# Designing a minibinder for the ATP synthase epsilon chain

The target is the ATP synthase epsilon chain from an Elusimicrobiota bacterium.

Target sequence: MNKLLLTILTPNRVLVENLEVESITIPAWDGEMCVLPGHIPYMAQLREGILKYKNGTDEEYISIFWGFFEVYKNKVTILAEDANTPKEIDEEKTRQEYQRAKDALISGGKKESMDELEAQMKKMMINLKLMNIRPKKKNN

Starting binder: MSRRRRRIRRRRLRRRYERKFGEAVAIYSEYKKAKEKGADKEVLRKILERLAVVMKEQRKIEFKLR

Predicted complex (target, then binder):
Amino acid sequence: MNKLLLTILTPNRVLVENLEVESITIPAWDGEMCVLPGHIPYMAQLREGILKYKNGTDEEYISIFWGFFEVYKNKVTILAEDANTPKEIDEEKTRQEYQRAKDALISGGKKESMDELEAQMKKMMINLKLMNIRPKKKNN
Amino acid sequence: MSRRRRRIRRRRLRRRYERKFGEAVAIYSEYKKAKEKGADKEVLRKILERLAVVMKEQRKIEFKLR
């Protein structure tokens, strides 16, 4: 059977480890990149965006925030500064934090704090985009 | 700032970015070797902490290149 093994790491945790998948779409530096079994050895930078992986009819989506990835012998390792599954995102809280960051940016401030605020806002925008792709299911 | 000065500065930033990428790859290699040798969680965590610092520095350079 021709499959990839996906591992997603952040400094704090292993989000996914050795998961068998058929394909992975990665937010690489120069654009989205699809990895299939048999892909040549490759290593590149990630941008903030949404990683997708497929196994059969199952599709899963994960927000990824800066890092790099390696493809080697059908193993794909994602090393990200931060990463989130849809279940981990509180959409309402994220919207509130985004508004607070936006208000702080309008008020101005020190350049270093503005850079951090911009990074935070990019994370929140991607997480909100993820919720548009994978809205939470209706309660039972 | 002149067109030529912006081009020189951008090329220097790109070189810094590539150097930081090389540093990150080296630390990741340390992580892989330590994991293969069965290093305990604390050793692995410290390697990942070093990696996180370099990755954050790369991100800052990348934002300047946008």

Every structure and binding outcome here comes from prediction, and none has been measured.

## The central pair of helices

Suppose the starting binder acquires V25I+M55L: which way does predicted binding move? Probably nowhere. On the binder's first helix, I25 rests against the target's M43 just as valine does. On the second helix, L55 trades methionine's contacts with target A80 and E81 for W66, G67 and F68, including a backbone hydrogen bond to W66. These conservative replacements rearrange the packing without an evident gain, so the starting design remains the running best.

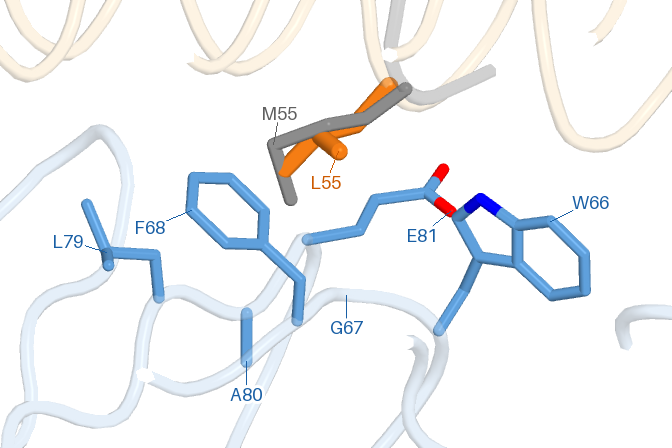
M55L near target W66, G67, F68 and E81, with the old side chain gray, the new one orange and target residues blue. The close-ups each come from a single predicted structure, whose polar contacts are dashed; the discussion ignores those that don't recur across predictions.

Is the R59K variant predicted to bind the target more strongly? No, it appears to bind far more weakly. The binder's R59, on the second helix, lies against target W66 and forms a salt bridge with E81. With lysine, no reliable binding arrangement emerges. The charge is unchanged, so arginine's reach and flat guanidinium group may be what matter. Arginine stays.

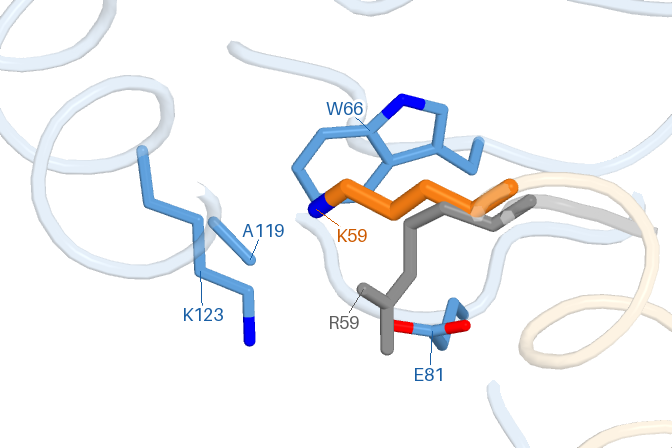
R59K, laid onto the earlier design's pose, near target W66 and E81.

By our best estimate, does R59Y strengthen, weaken or preserve binding? It weakens it, and again the binder cannot be placed with confidence. Tyrosine offers target W66 a flat face but has no positive charge for E81. Together, the two replacements suggest that this site favors a side chain supplying both, and R59 is retained.

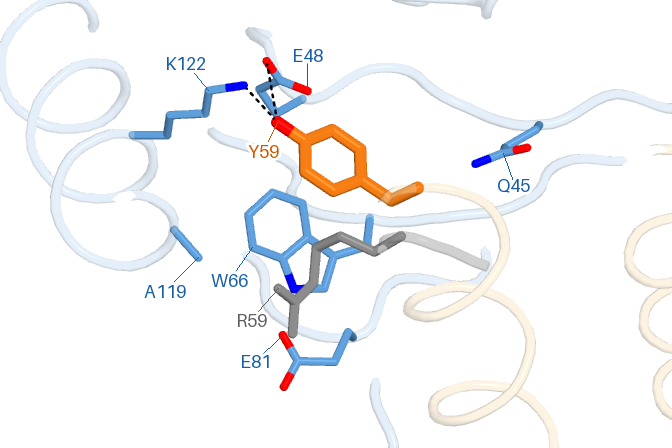
R59Y near target W66 and E81.

Is predicted binding preserved, improved or reduced after A24L+V25Y? Improved. These first-helix positions keep their target partners, F68 for L24 and M43 for Y25, but bring larger side chains to them. Elsewhere, binder L51 and M55 gain contact with target L79, while binder E62 exchanges a salt bridge to target R47 for a hydrogen bond to Q45. Fuller coverage of a hydrophobic surface is a plausible explanation, though neither replacement can take the credit alone. The pair enters the running best.

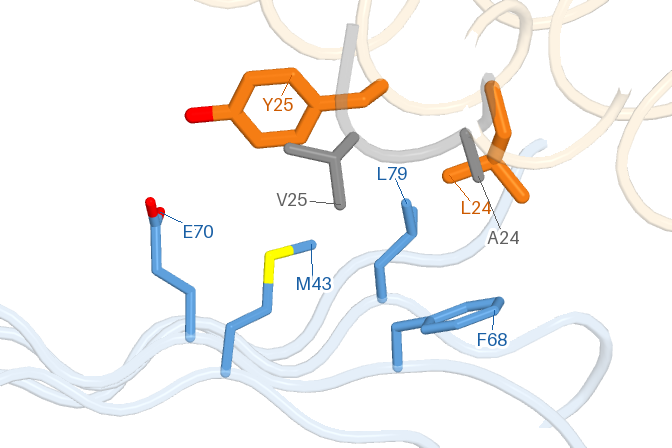
A24L+V25Y near target M43, F68, E70 and L79.

## The second helix, its tail and the contacts around L79

If the running best now acquires A52V+R66M, where does predicted binding go? Sharply downward, with no convincing complex. The binder's A52 sits against target P11, where a branched valine may not fit. Its terminal R66 touches target W29 and pairs with E48, although it also lies near the like-charged K122. Methionine would remove both the attraction and the repulsion. Either crowding or the lost salt bridge could be responsible, and both replacements are dropped.

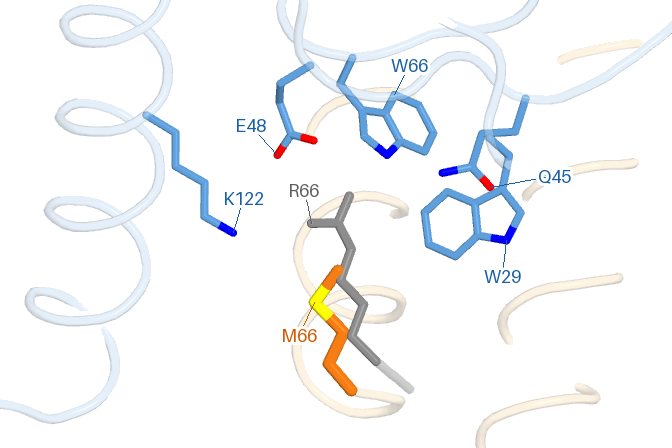
R66M, laid onto the earlier design's pose, near target W29, E48 and K122.

Is Y28F+M55R expected to bind more strongly? No, it appears much weaker, and its position on the target is unresolved. In the running best, Y28 on the first helix contacts target T77 and L79 and hydrogen-bonds to T77, while M55 nestles among target P11, W66, L79, A80 and E81. The variant removes a hydroxyl and puts a charge into largely nonpolar surroundings. This step cannot separate those effects, and the running best stands.

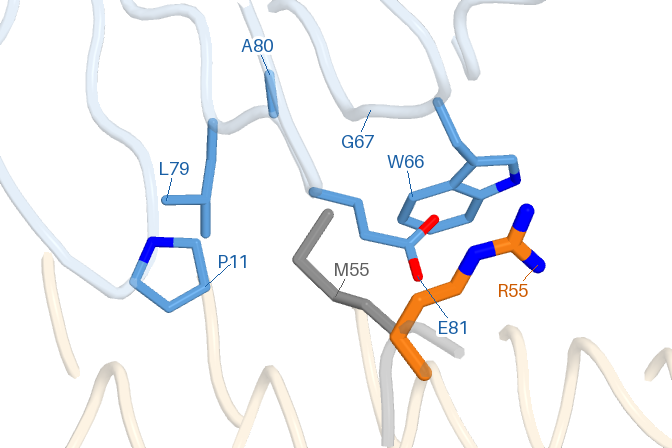
M55R near target P11, W66, L79 and E81.

What is our estimate for L51W+M55R: stronger, weaker or unchanged binding? Stronger, and the binder shifts on the target. On the second helix, L51 touches only target L79, whereas W51 spreads across P11, W66, F68, L79, A80 and E81. R55 keeps contact with W66 and forms a salt bridge with E81. Binder Y17 and F21 also reach target W66, although Y28 loses its bond to T77.

Tryptophan thus covers much of methionine's former territory, which may free arginine to pair with the acid. The same M55R belongs to the preceding, much weaker prediction, so its company evidently matters. Both replacements are carried forward.

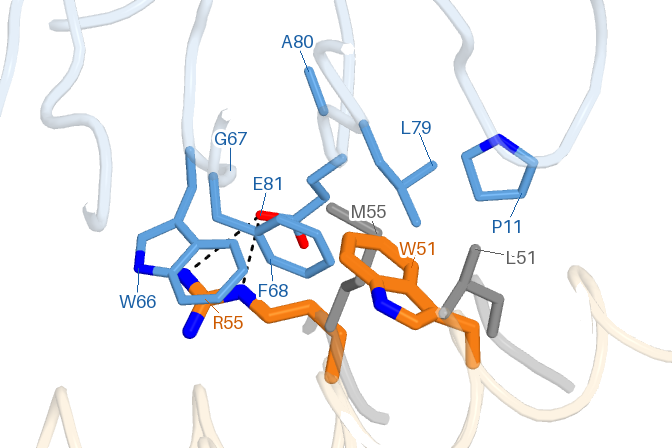
L51W+M55R near target P11, W66, F68, L79 and E81.

Does Y28I+R55E leave predicted binding preserved, improved or reduced? Greatly reduced, with no dependable placement. The binder's Y28 now lies over target F68, T77 and L79 and hydrogen-bonds to E70; isoleucine has neither its ring nor its hydroxyl. Glutamate at binder position 55 would turn the attraction to target E81 into repulsion. Both changes are plausible liabilities, and neither is kept.

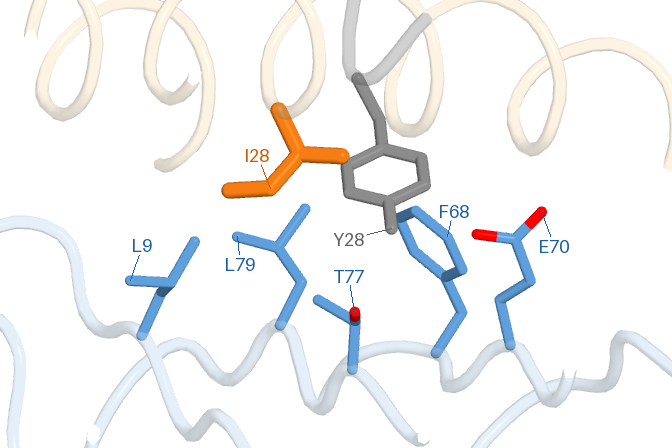
Y28I near target F68, E70, T77 and L79.

## The rim and the neighbors of P11 and F68

Imagine adding Y17R+F63Y: which direction does predicted binding take? Most likely it stays flat. The binder's Y17, on the first helix, hydrogen-bonds to target Q45 and W66, whereas R17 finds no lasting partner. Near the end of the second helix, Y63 keeps phenylalanine's contact with target A119 and adds D115. Either the bonds from Y17 contribute little or gains elsewhere offset their loss. The running best is unchanged.

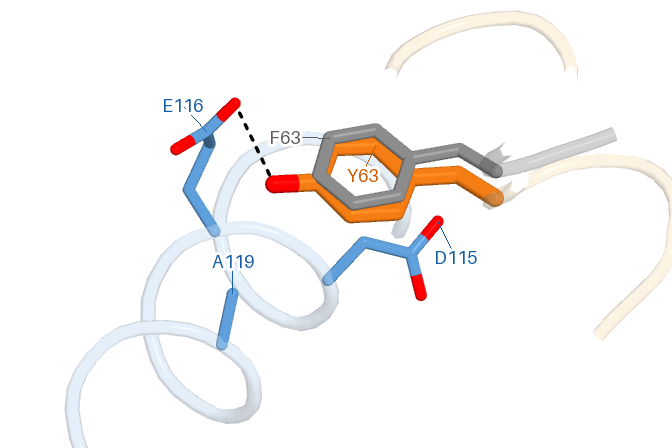
F63Y near target D115, E116 and A119.

Does the L24P+L48F variant bind more strongly in the prediction? No, it appears far weaker, and no trustworthy complex forms. Binder L24 contacts target W66 from within the first helix, where proline would remove a backbone hydrogen bond and could introduce a kink. Binder L48, on the second helix, meets target P11 and L79, and phenylalanine might crowd them. Proline is the natural suspect, but this step does not isolate it. Both leucines remain.

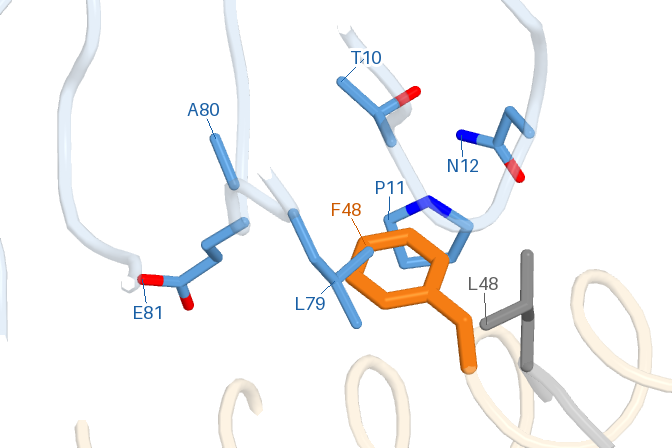
L48F, laid onto the earlier design's pose, near target P11 and L79.

Would we estimate that Y25L+Y28V strengthens, weakens or preserves binding? It weakens it greatly, by this estimate. Binder L25 still touches target M43 and adds F68, but V28 retains only F68, abandoning T77 and L79. The hydrogen bonds from both tyrosines to target E70 disappear. Like the step containing Y28I, this suggests that a branched aliphatic side chain covers too little of the target's sheet, although both steps include another change. The tyrosines stay.

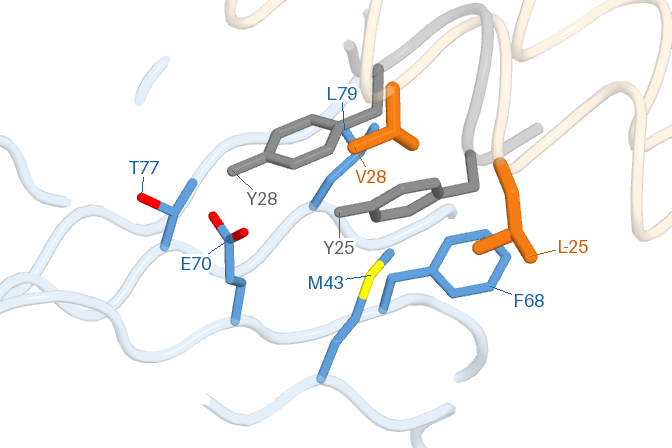
Y25L+Y28V near target M43, F68, E70, T77 and L79.

Following A52L+R55F, is modelled binding preserved, improved or reduced? Severely reduced, leaving the binding arrangement uncertain. Leucine adds bulk where the binder's alanine meets target P11. Phenylalanine at binder position 55 might still lie against target W66, but cannot form arginine's salt bridge with E81. As with A52V, a larger residue at 52 accompanies a large loss, though again alongside the removal of an arginine. The pair is discarded.

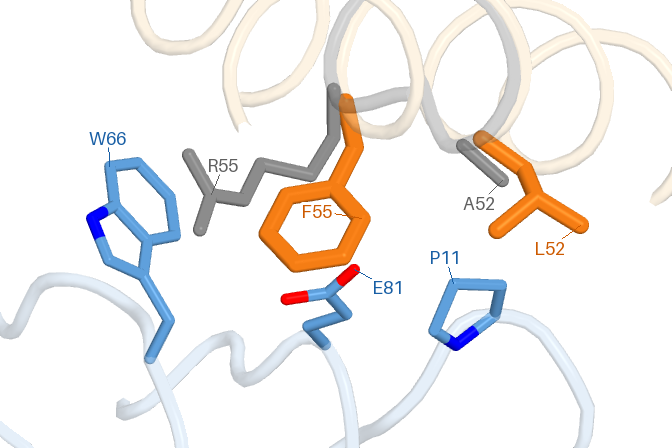
A52L+R55F, laid onto the earlier design's pose, near target P11, W66 and E81.

Were the running best to gain L24H+F63Y, how would predicted binding move? Downward, most likely. Binder H24 still touches target W66, while Y63 moves from target A119 to D115. Nearby, binder Y17 loses its hydrogen bond to W66, and F21 loses contact with target M43 and W66. Since F63Y also occurs in a variant that holds level, the more polar histidine may be the problem, unsettling the packing around it. Neither replacement is adopted.

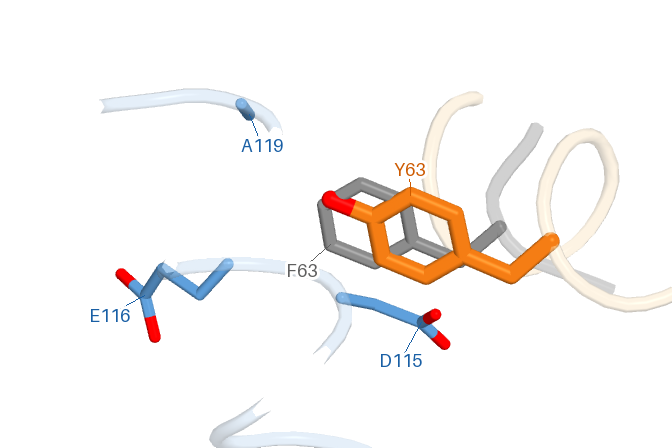
F63Y near target D115, E116 and A119.

## The surface around E70 and the edge by W66

Is Y28F+A52G predicted to bind more strongly? Yes, it appears to. Binder F28 gives up the hydrogen bond to target E70, yet its ring lies against F68, E70, T77 and L79. G52 only grazes target P11. Meanwhile, binder L24 regains target F68 and L48 reaches L9, even as Y17 and Y25 lose hydrogen bonds to Q45 and E70, respectively.

Removing the methyl group at 52 may let the helices settle more comfortably, and the ring at 28 seems to matter more than its hydroxyl. The individual contributions remain unknown, especially as Y28F fares poorly alongside M55R in an earlier background. This pair joins the running best.

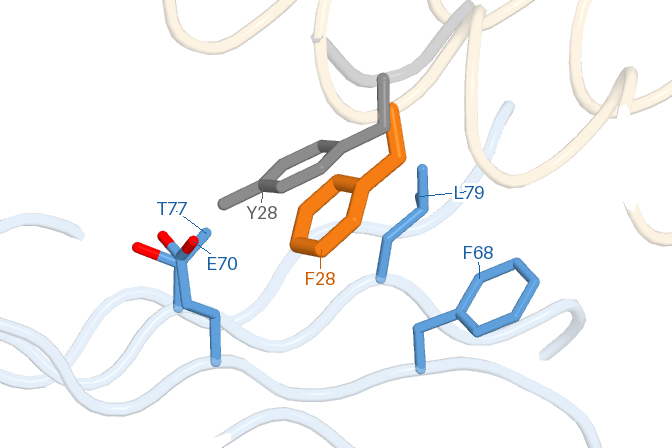
Y28F near target F68, E70, T77 and L79.

As a best estimate, does K32L strengthen, weaken or preserve binding? It strengthens it. The binder's K32, on the first helix, touches target E70 and forms a salt bridge with it. Leucine sacrifices that bridge but contacts both E70 and T77, while binder L48 slips away from target P11. Exposed salt bridges often contribute little because water competes for both charges, so extending the nonpolar surface beside F28 may be worth more. Here a single replacement accounts for the predicted gain, and it is kept.

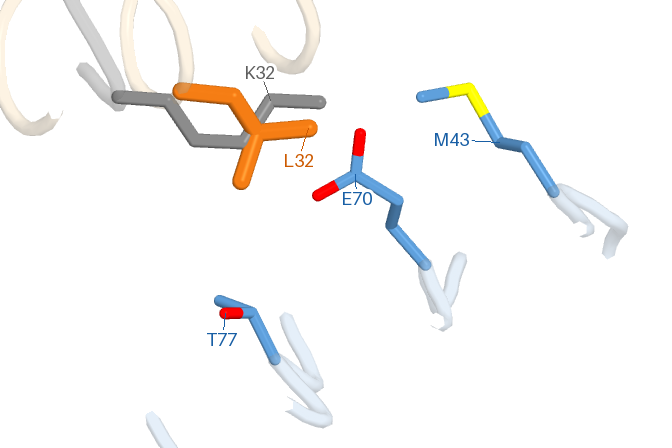
K32L near target M43, E70 and T77.

Is predicted binding preserved, improved or reduced with I8E+Q58H? Preserved. Binder position 8 has no persistent target contact as either isoleucine or glutamate. On the second helix, H58 rests against target W66 as glutamine does. With the contacts essentially unchanged, the running best stays as it is.

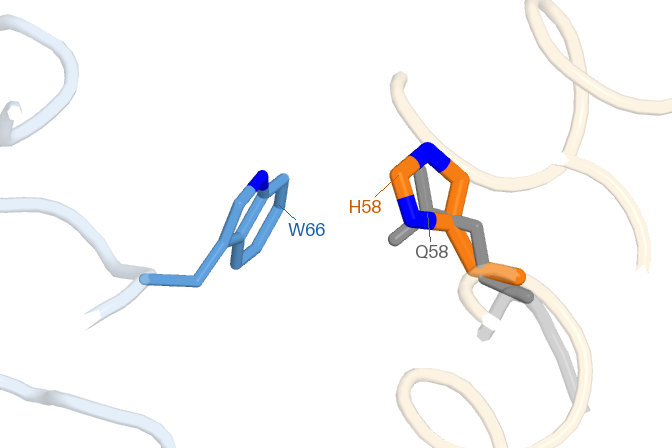
Q58H beside target W66.

## What this target wants from a binder

The best design overall carries A24L+V25Y+Y28F+K32L+L51W+A52G+M55R. It is predicted to bind far better than the starting design, with a confidently modelled interface.

Final binder: MSRRRRRIRRRRLRRRYERKFGELYAIFSEYLKAKEKGADKEVLRKILERWGVVRKEQRKIEFKLR

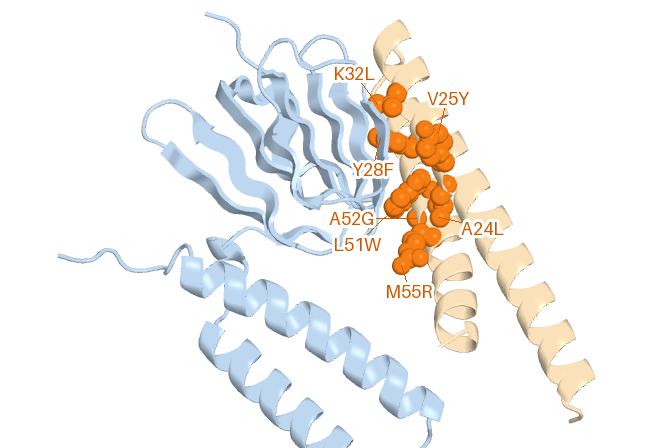
The final complex, with the target pale blue, the binder pale orange and side chains that differ from the start shown as orange spheres.

The predictions favor broad hydrophobic coverage of the target's sheet. From the binder's first helix, F21, L24 and Y25 surround target F68 and extend to W66 or M43. Position 28 appears to need an aromatic ring spanning F68, T77 and L79, and at 32 leucine is preferred to lysine despite the neighboring target E70.

On the second helix, the predictions favor a large aromatic at 51, lying among target P11, W66, F68 and L79, with leucine at 48 and glycine or alanine at 52. Arginines at 55 and 59 pair with target E81. The evidence is most direct for R59, while R55 is favored in the company of W51.

The variants with weaker predicted binding argue against replacing R59, even with lysine. More tentatively, because the changes come in pairs, they argue against bulk at 52, branched aliphatic residues at 28, proline or histidine at 24, and glutamate or phenylalanine at 55.